# A minibinder against a FlgJ N-terminal domain-containing protein

The starting design is a 63-residue minibinder that lays two helices against a largely helical target, the flagellar protein FlgJ N-terminal domain-containing protein from Rhodospirillales.

Target sequence (possibly one domain of the protein): MSNDDIVNTGTLSAGVTFQLASGPVASAFAEREIVPALAELMDKGSVMQLTNGQFIDALVNVQAEYLAAILGNKAAGGLLQDLGRHLIERDGAA

Starting design: MKLTAKELKGMEDFSLGFGESLLSIAKNNDISDEKKQKLQTFALVQFGLKNAAKQMLEELEAS

Predicted complex (target, then binder):
Amino acid sequence: MSNDDIVNTGTLSAGVTFQLASGPVASAFAEREIVPALAELMDKGSVMQLTNGQFIDALVNVQAEYLAAILGNKAAGGLLQDLGRHLIERDGAA
Amino acid sequence: MKLTAKELKGMEDFSLGFGESLLSIAKNNDISDEKKQKLQTFALVQFGLKNAAKQMLEELEAS
Repeated sequence: MSNDDIVNTGTLSAGVTFQLASGPVASAFAEREIVPALAELMDKGSVMQLTNGQFIDALVNVQAEYLAAILGNKAAGGLLQDLGRHLIERDGAA
Repeated sequence: MKLTAKELKGMEDFSLGFGESLLSIAKNNDISDEKKQKLQTFALVQFGLKNAAKQMLEELEAS
């Protein structure tokens, strides 16, 4: 038995998973899990009298902390810095 | 709470880019299978957030 089948399956699976996750699978997940959860969080944010900015900052910060727990601070910071630079350039162009 | 169209579009763009980066790292980094699965799941969550923000934006603009 060799590991070539595992590696090849992983590569093909990653490509197929990306396509499904960014399309119909992500849409089904969004309707079933994310939309209700986000709506509930938005309701809780209103009860806590959060501004929209405070709500969005909380979401981003929790996600950043989770990413750092997986990759470490340096790799997580690099990823988020690149993503943040892209968003800033978009606002600047508008 | 009602997010604005700009905020929803920002969430859509952020979550799409984040999900793509997570999958790229999971594919090309020498990380454990456990961490790889966490990144892939997190990417699915990000793509779900992207689609949720898009749907809310479409609903907002239709109203």

The binder's N-terminal loop rests against target M42, N52 and F55. Helix 1 presents F14, F18 and I25 to a group of target leucines, while helix 2 runs from target I70 past Q63 and F29 to V35 and L38. The interface is mostly hydrophobic, with a few polar links, including a salt bridge from binder D13 to target R90.

All structures and effects on binding are computed estimates that have not been tested experimentally. Each candidate makes its swaps in the template, the best design up to that point.

1. L39Q, L44F and L49M replace helix 2 leucines that touch target I70 and L71, F29, and I34, respectively. The candidate is expected to be a far weaker binder than the starting design. It cannot be placed reliably on the target, though a polar glutamine in a hydrophobic contact is one plausible cause.

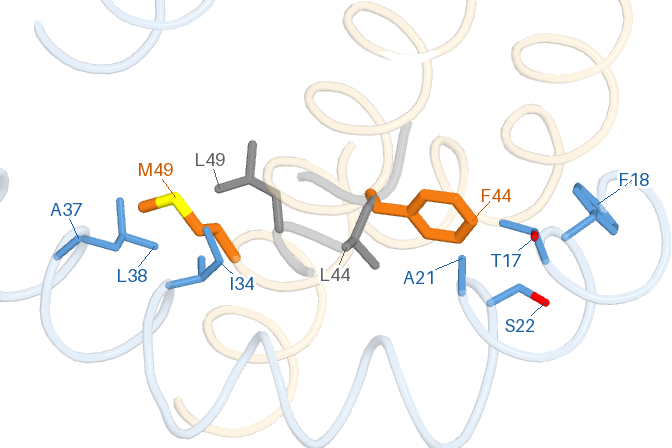
L49M and L44F laid onto the template's pose near target A21, I34 and L38, with old side chains gray, new ones orange and target residues blue. Only one of the repeated predictions is pictured each time, with dashes for its possible hydrogen bonds; the discussion ignores those that don't recur across predictions.

2. D13E lengthens the helix 1 acid paired with target R90, and A52R replaces a helix 2 alanine lying against target V35. Together they are predicted to be severely damaging. The binding mode becomes uncertain; a long, charged arginine may not fit where a methyl group meets valine.

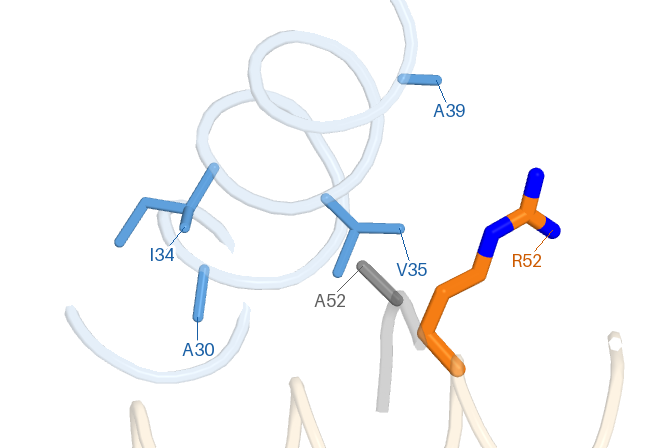
A52R with target A30, I34, V35 and A39.

3. F18Y alters a helix 1 ring surrounded by target L67, L79, L80 and L83. In helix 2, K38G removes a side chain resting on target I70, and Q55E changes one that grazes target E31 and V35. The modelled interaction gets much weaker, with no dependable pose. A buried hydroxyl, a helix-loosening glycine and an acid near another acid could each contribute.

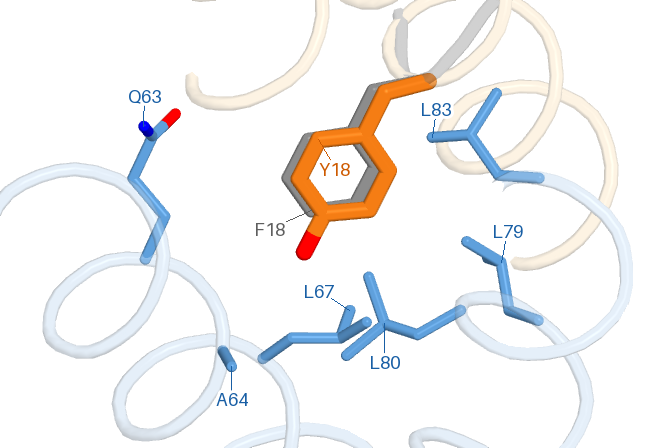
F18Y overlaid on the template's pose among target L67, L79, L80 and L83.

4. F42Y and L49F enlarge two helix 2 residues, the first touching target Q63, Y66 and L67, the second target I34. This candidate underperforms badly in silico. Y42 keeps its neighbours and hydrogen-bonds to the backbone of target Q63, a residue that F49 now reaches too. The added contacts do not explain the loss, although crowding is possible.

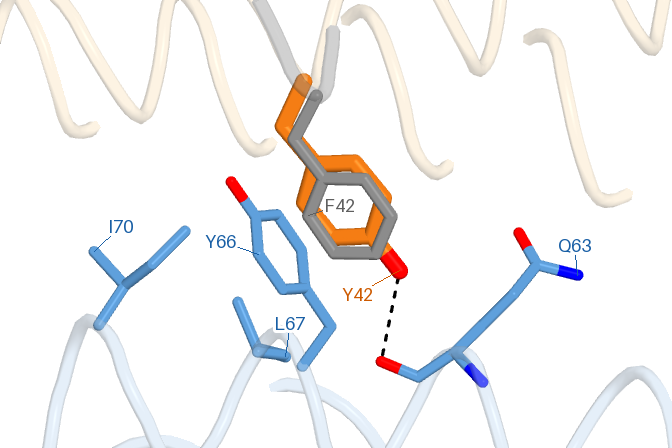
F42Y beside target Q63, Y66, L67 and I70.

5. I25V trims a helix 1 residue touching target L71 and L79, while N51R replaces a helix 2 asparagine hydrogen-bonded to target S27. The pair is predicted to stabilize the complex, and both swaps enter the template. V25 retains only target L71, but R51 lies along target E31 and forms a salt bridge with it. Binder Q55 also gains a hydrogen bond to that glutamate. The new charge pair is the likeliest benefit, though it is not tested alone.

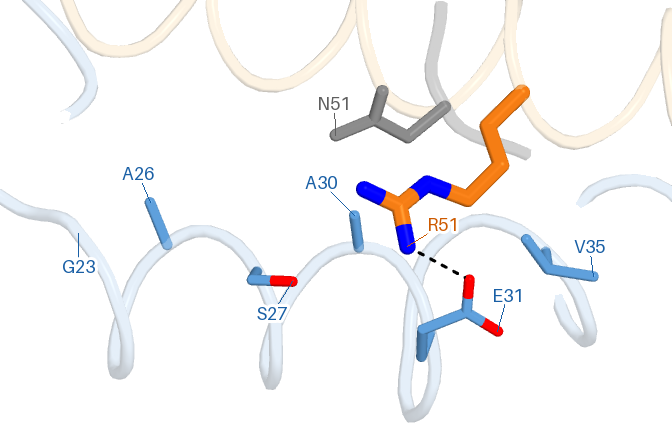
N51R near target S27, A30 and E31.

6. M1V and L3D change the N-terminal loop, where M1 nestles among target M42, G45, L50 and F55, and L3 meets target M42 and N52. A much weaker binder is expected, and its position on the target is unresolved. Shortening one hydrophobic side chain and charging the other probably loosens the loop's hold.

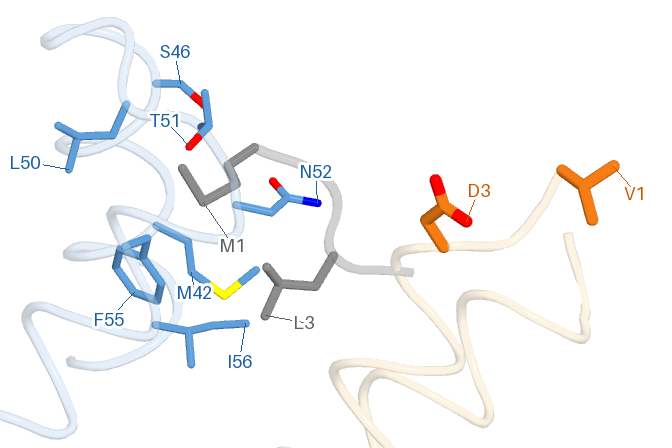
M1V and L3D superimposed on the template's pose near target M42, L50, N52 and F55.

7. In helix 2, Q46A replaces the hydrogen-bond partner of target Q63, and R51F the salt-bridge partner of target E31. The modelled interaction gets weaker. A46 makes no lasting contact, F51 turns to target S22, A26 and S27, and binder Q55 loses its hydrogen bond to target E31. The new packing apparently does not repay the lost polar links.

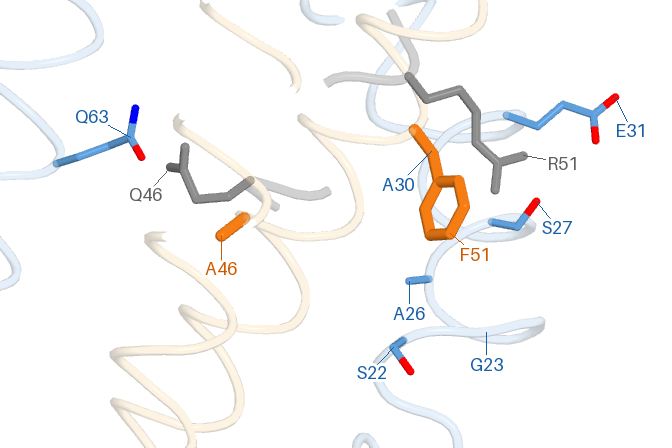
R51F and Q46A with target S22, A26, S27, E31 and Q63.

8. In helix 1, F14Y modifies a ring lying on target L83 and L87, and K27E reverses a charge at the fringe of target S13 and A14. Q55R replaces the helix 2 glutamine hydrogen-bonded to target E31. The candidate outperforms the template in silico, so all three swaps are carried forward. Y14 keeps both leucine contacts, E27 stays peripheral, and R55 forms a salt bridge with target E31. Binder L23, Q40 and V45 also pick up target T17, L20 and F29, respectively. Better charge pairing may explain the gain, but no one swap can be credited.

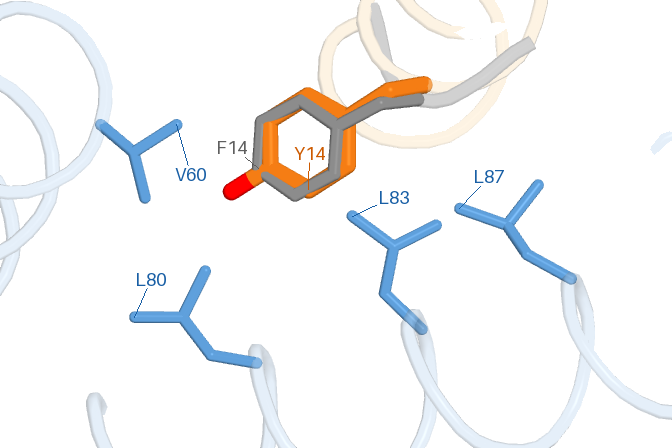
F14Y among target V60, L80, L83 and L87.

9. D13E and S24K alter helix 1, where D13 pairs with target R90 and S24 just brushes target I6. F42T removes the helix 2 ring set against target Q63, Y66 and L67. These swaps are predicted to destabilize the complex greatly, and no reliable pose emerges. Threonine probably cannot fill the ring's space, although D13E, also present in candidate 2, remains suspect.

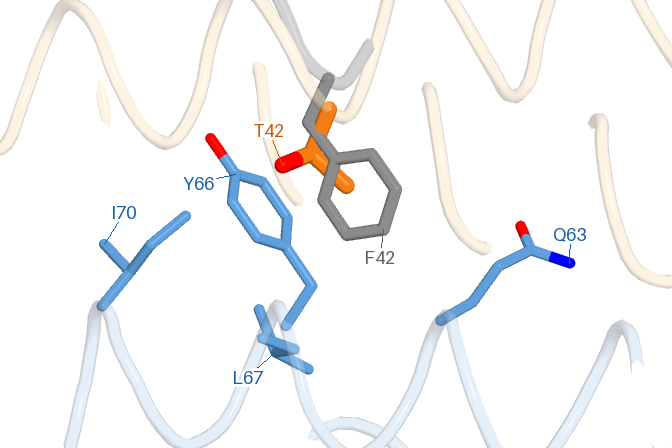
F42T laid onto the template's pose beside target Q63, Y66, L67 and I70.

10. M1L changes the loop residue held by target M42, G45, L50 and F55. E7H replaces a helix 1 glutamate that hydrogen-bonds to target N52 and touches I56, and N29Y alters a loop residue with no regular target partner. The result is expected to be a weaker binder. L1 trades target L50 for packing on S46, H7 loses the hydrogen bond, and Y29 stays unengaged. Farther away, binder R51 loses its salt bridge. Any of these losses could matter.

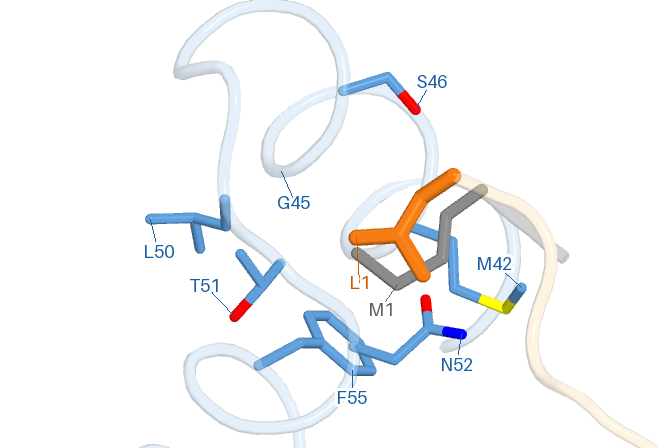
M1L with target M42, G45, S46, L50 and F55.

11. F47Y, L49F and R51H all lie in helix 2. F47 touches target L20 and A21, L49 touches target I34 and L38, and R51 bonds to target S27 and E31. The combination is predicted to be damaging. Y47 lets go of target L20, F49 of target L38, and H51 offers target E31 a hydrogen bond in place of a salt bridge. Poorer packing and weaker charge pairing are both plausible causes.

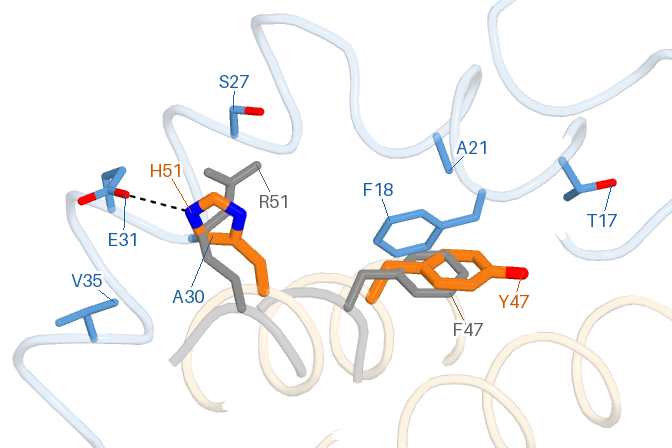
R51H and F47Y near target F18, A21, A30 and E31.

12. E20R reverses the charge of a helix 1 residue lying on target L12. In helix 2, K38I changes a neighbour of target I70, and R51E the partner of target S27 and E31. The modelled interaction gets far weaker. I38 keeps its contact, but R20 disengages and E51 touches only target A30. Repulsion between binder E51 and target E31 likely contributes.

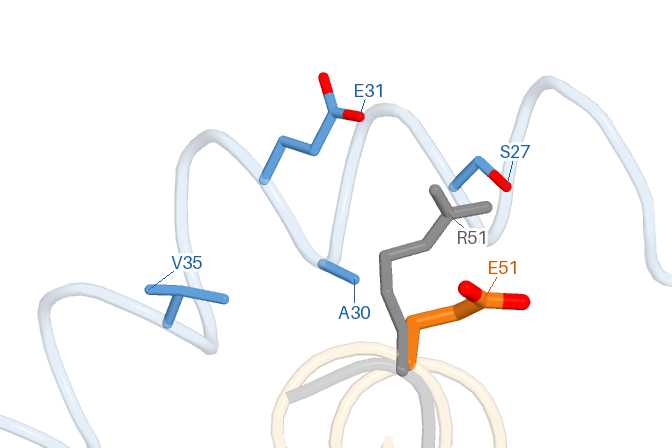
R51E with target S27, A30, E31 and V35.

13. S24D adds an acid where helix 1 skims target I6, and L44F enlarges a helix 2 residue between target L20, A26 and F29. In silico, the candidate underperforms by a wide margin. D24 finds no steady partner. F44 keeps the same neighbours, but binder Q40 loses target L20 and binder V45 loses target F29 and I34, suggesting that the ring props this stretch of helix away.

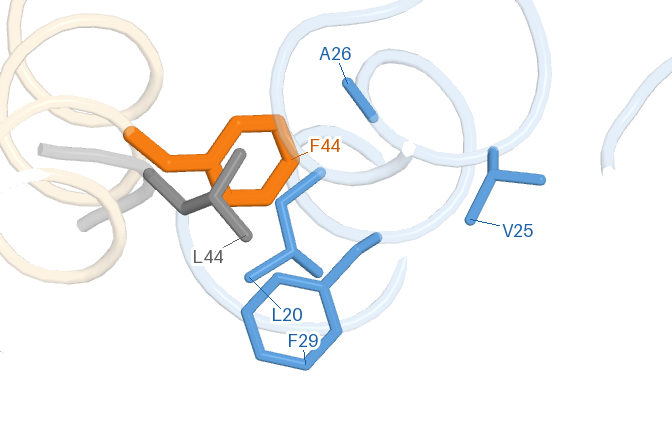
L44F among target L20, V25, A26 and F29.

14. S21K and S24N replace two helix 1 serines, the first against target L79 and the second only just reaching target I6. They are predicted to be tolerated, with no clear gain, so the template is unchanged. K21 adds a contact with target L83 and a salt bridge to target D82, while N24 has no stable contact. The bridge may be too exposed to water to add much.

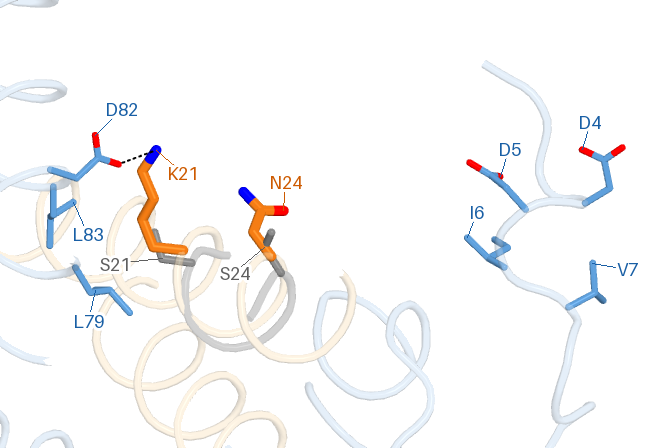
S21K and S24N near target I6, L79, D82 and L83.

15. E20P replaces the helix 1 glutamate on target L12, and L44Y the helix 2 leucine touching target L20, A26 and F29. The pair is predicted to destabilize the complex severely. P20 shifts to target F18, while Y44 gives up target A26 and F29 for A21. Proline may distort helix 1, and an aromatic ring again seems a poor fit at position 44.

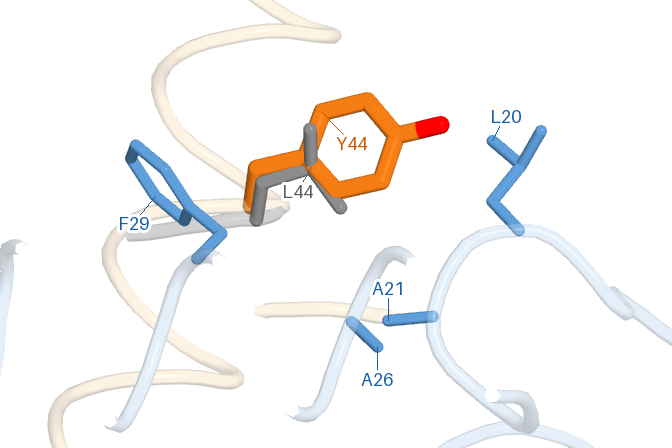
L44Y with target L20, A21, A26 and F29.

16. S21K, at the helix 1 contact with target L79, now comes with Q37E, at a helix 2 position lacking any steady target contact. The modelled interaction stays about as strong, and neither swap is kept. K21 again pairs with target D82 and reaches target L83 and H86, while E37 remains free. As in candidate 14, the extra salt bridge brings no evident net benefit.

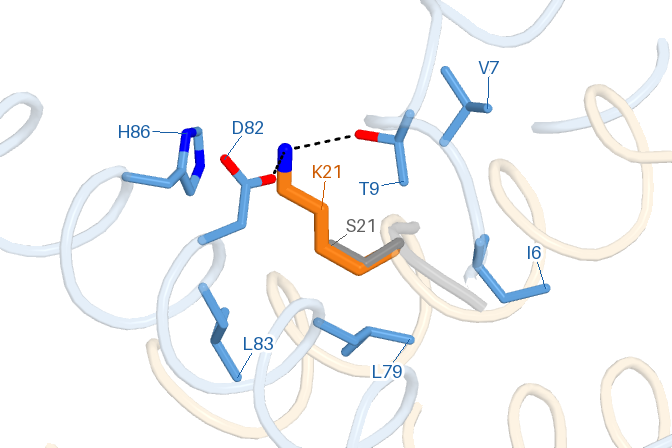
S21K beside target L79, D82, L83 and H86.

17. E20N shortens and neutralizes the helix 1 residue on target L12, and F42Y adds a hydroxyl to the helix 2 ring against target Q63, Y66 and L67. This candidate is expected to be a much weaker binder. N20 merely grazes target F18, and Y42 again hydrogen-bonds to the backbone of target Q63. Binder L23, Q40 and V45 all lose packing. Taken with candidate 4, this suggests that accommodating the hydroxyl costs more than its bond returns, though neither isolates it.

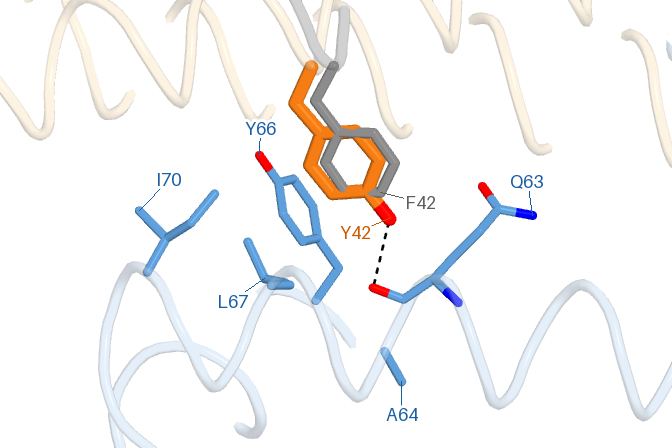
F42Y with target Q63, A64, Y66 and L67.

18. F18W enlarges the helix 1 ring among target L67, L79, L80 and L83, while F47L shrinks the helix 2 residue on target L20 and A21. The swaps are predicted to be highly damaging. W18 gains target Q63 and A64 but loses L79, and L47 keeps only target A21. Binder Q40 and L44 also part from target L20, so the changes in size may unseat helix 2.

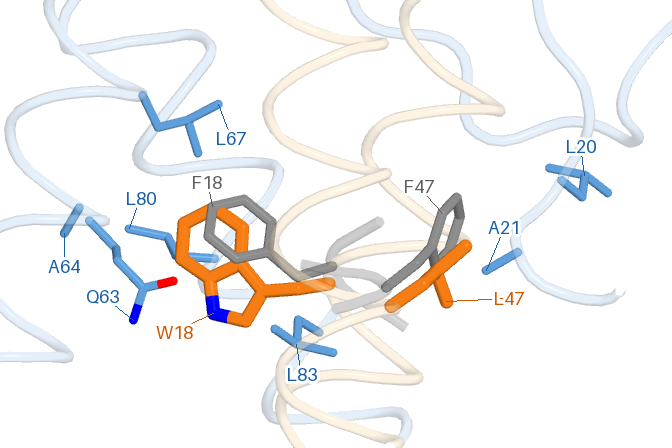
F18W and F47L with target L20, A21, Q63, L67, L80 and L83.

19. E27G removes a helix 1 side chain in glancing contact with target S13 and T17, and L49N replaces the helix 2 leucine on target I34 and L38. The candidate underperforms heavily in silico and cannot be positioned with confidence. Asparagine is probably too polar for this hydrophobic patch, and glycine may weaken the helix.

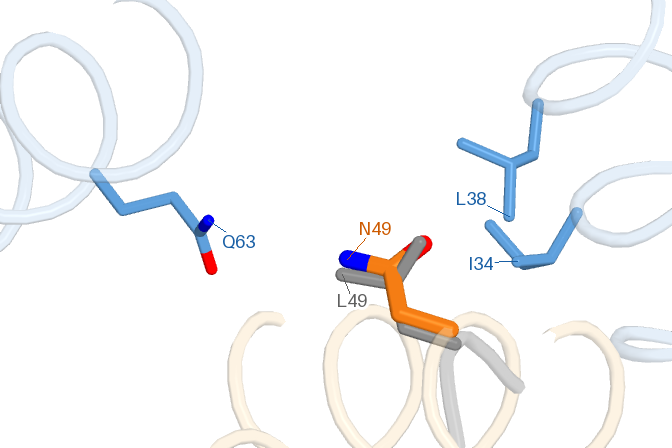
L49N overlaid on the template's pose near target I34, L38 and Q63.

The best design overall is candidate 8, which carries F14Y, I25V, K27E, N51R and Q55R. It is expected to be a stronger binder than the starting design, and its interface is modelled with confidence.

Final design: MKLTAKELKGMEDYSLGFGESLLSVAENNDISDEKKQKLQTFALVQFGLKRAAKRMLEELEAS

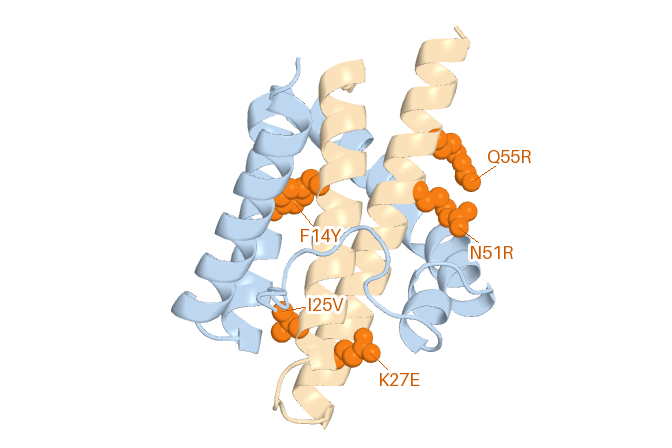
The whole final complex, with the target pale blue, the binder pale orange and side chains that differ from the start as orange spheres.

Against this target, the predictions favor a closely fitted hydrophobic core with complementary charges at its edge. Because swaps always come in groups, preferences at single positions are inferences. The core appears to want phenylalanine at binder position 18, among the target leucines, at 42, against target Y66 and L67, and at 47, on target L20 and A21. Leucine suits binder positions 39, 44 and 49, and a small residue suits 52. Binder M1 and L3 appear to anchor the loop at target M42, while tyrosine at 14 and valine at 25 are compatible with the fit.

At the edge, the predictions favor arginines at binder positions 51 and 55, facing target E31. They also favor keeping binder E7, D13 and Q46 paired with target N52, R90 and Q63, respectively, and binder E20 against target L12. They disfavor larger or hydroxylated rings at 18 and 42, aromatics at 44 and 49, polar replacements for hydrophobic contacts, acids facing target E31, and new glycines or prolines within the helices. An added hydrogen bond or salt bridge, as at binder positions 42 and 21, is not enough to ensure stronger predicted binding.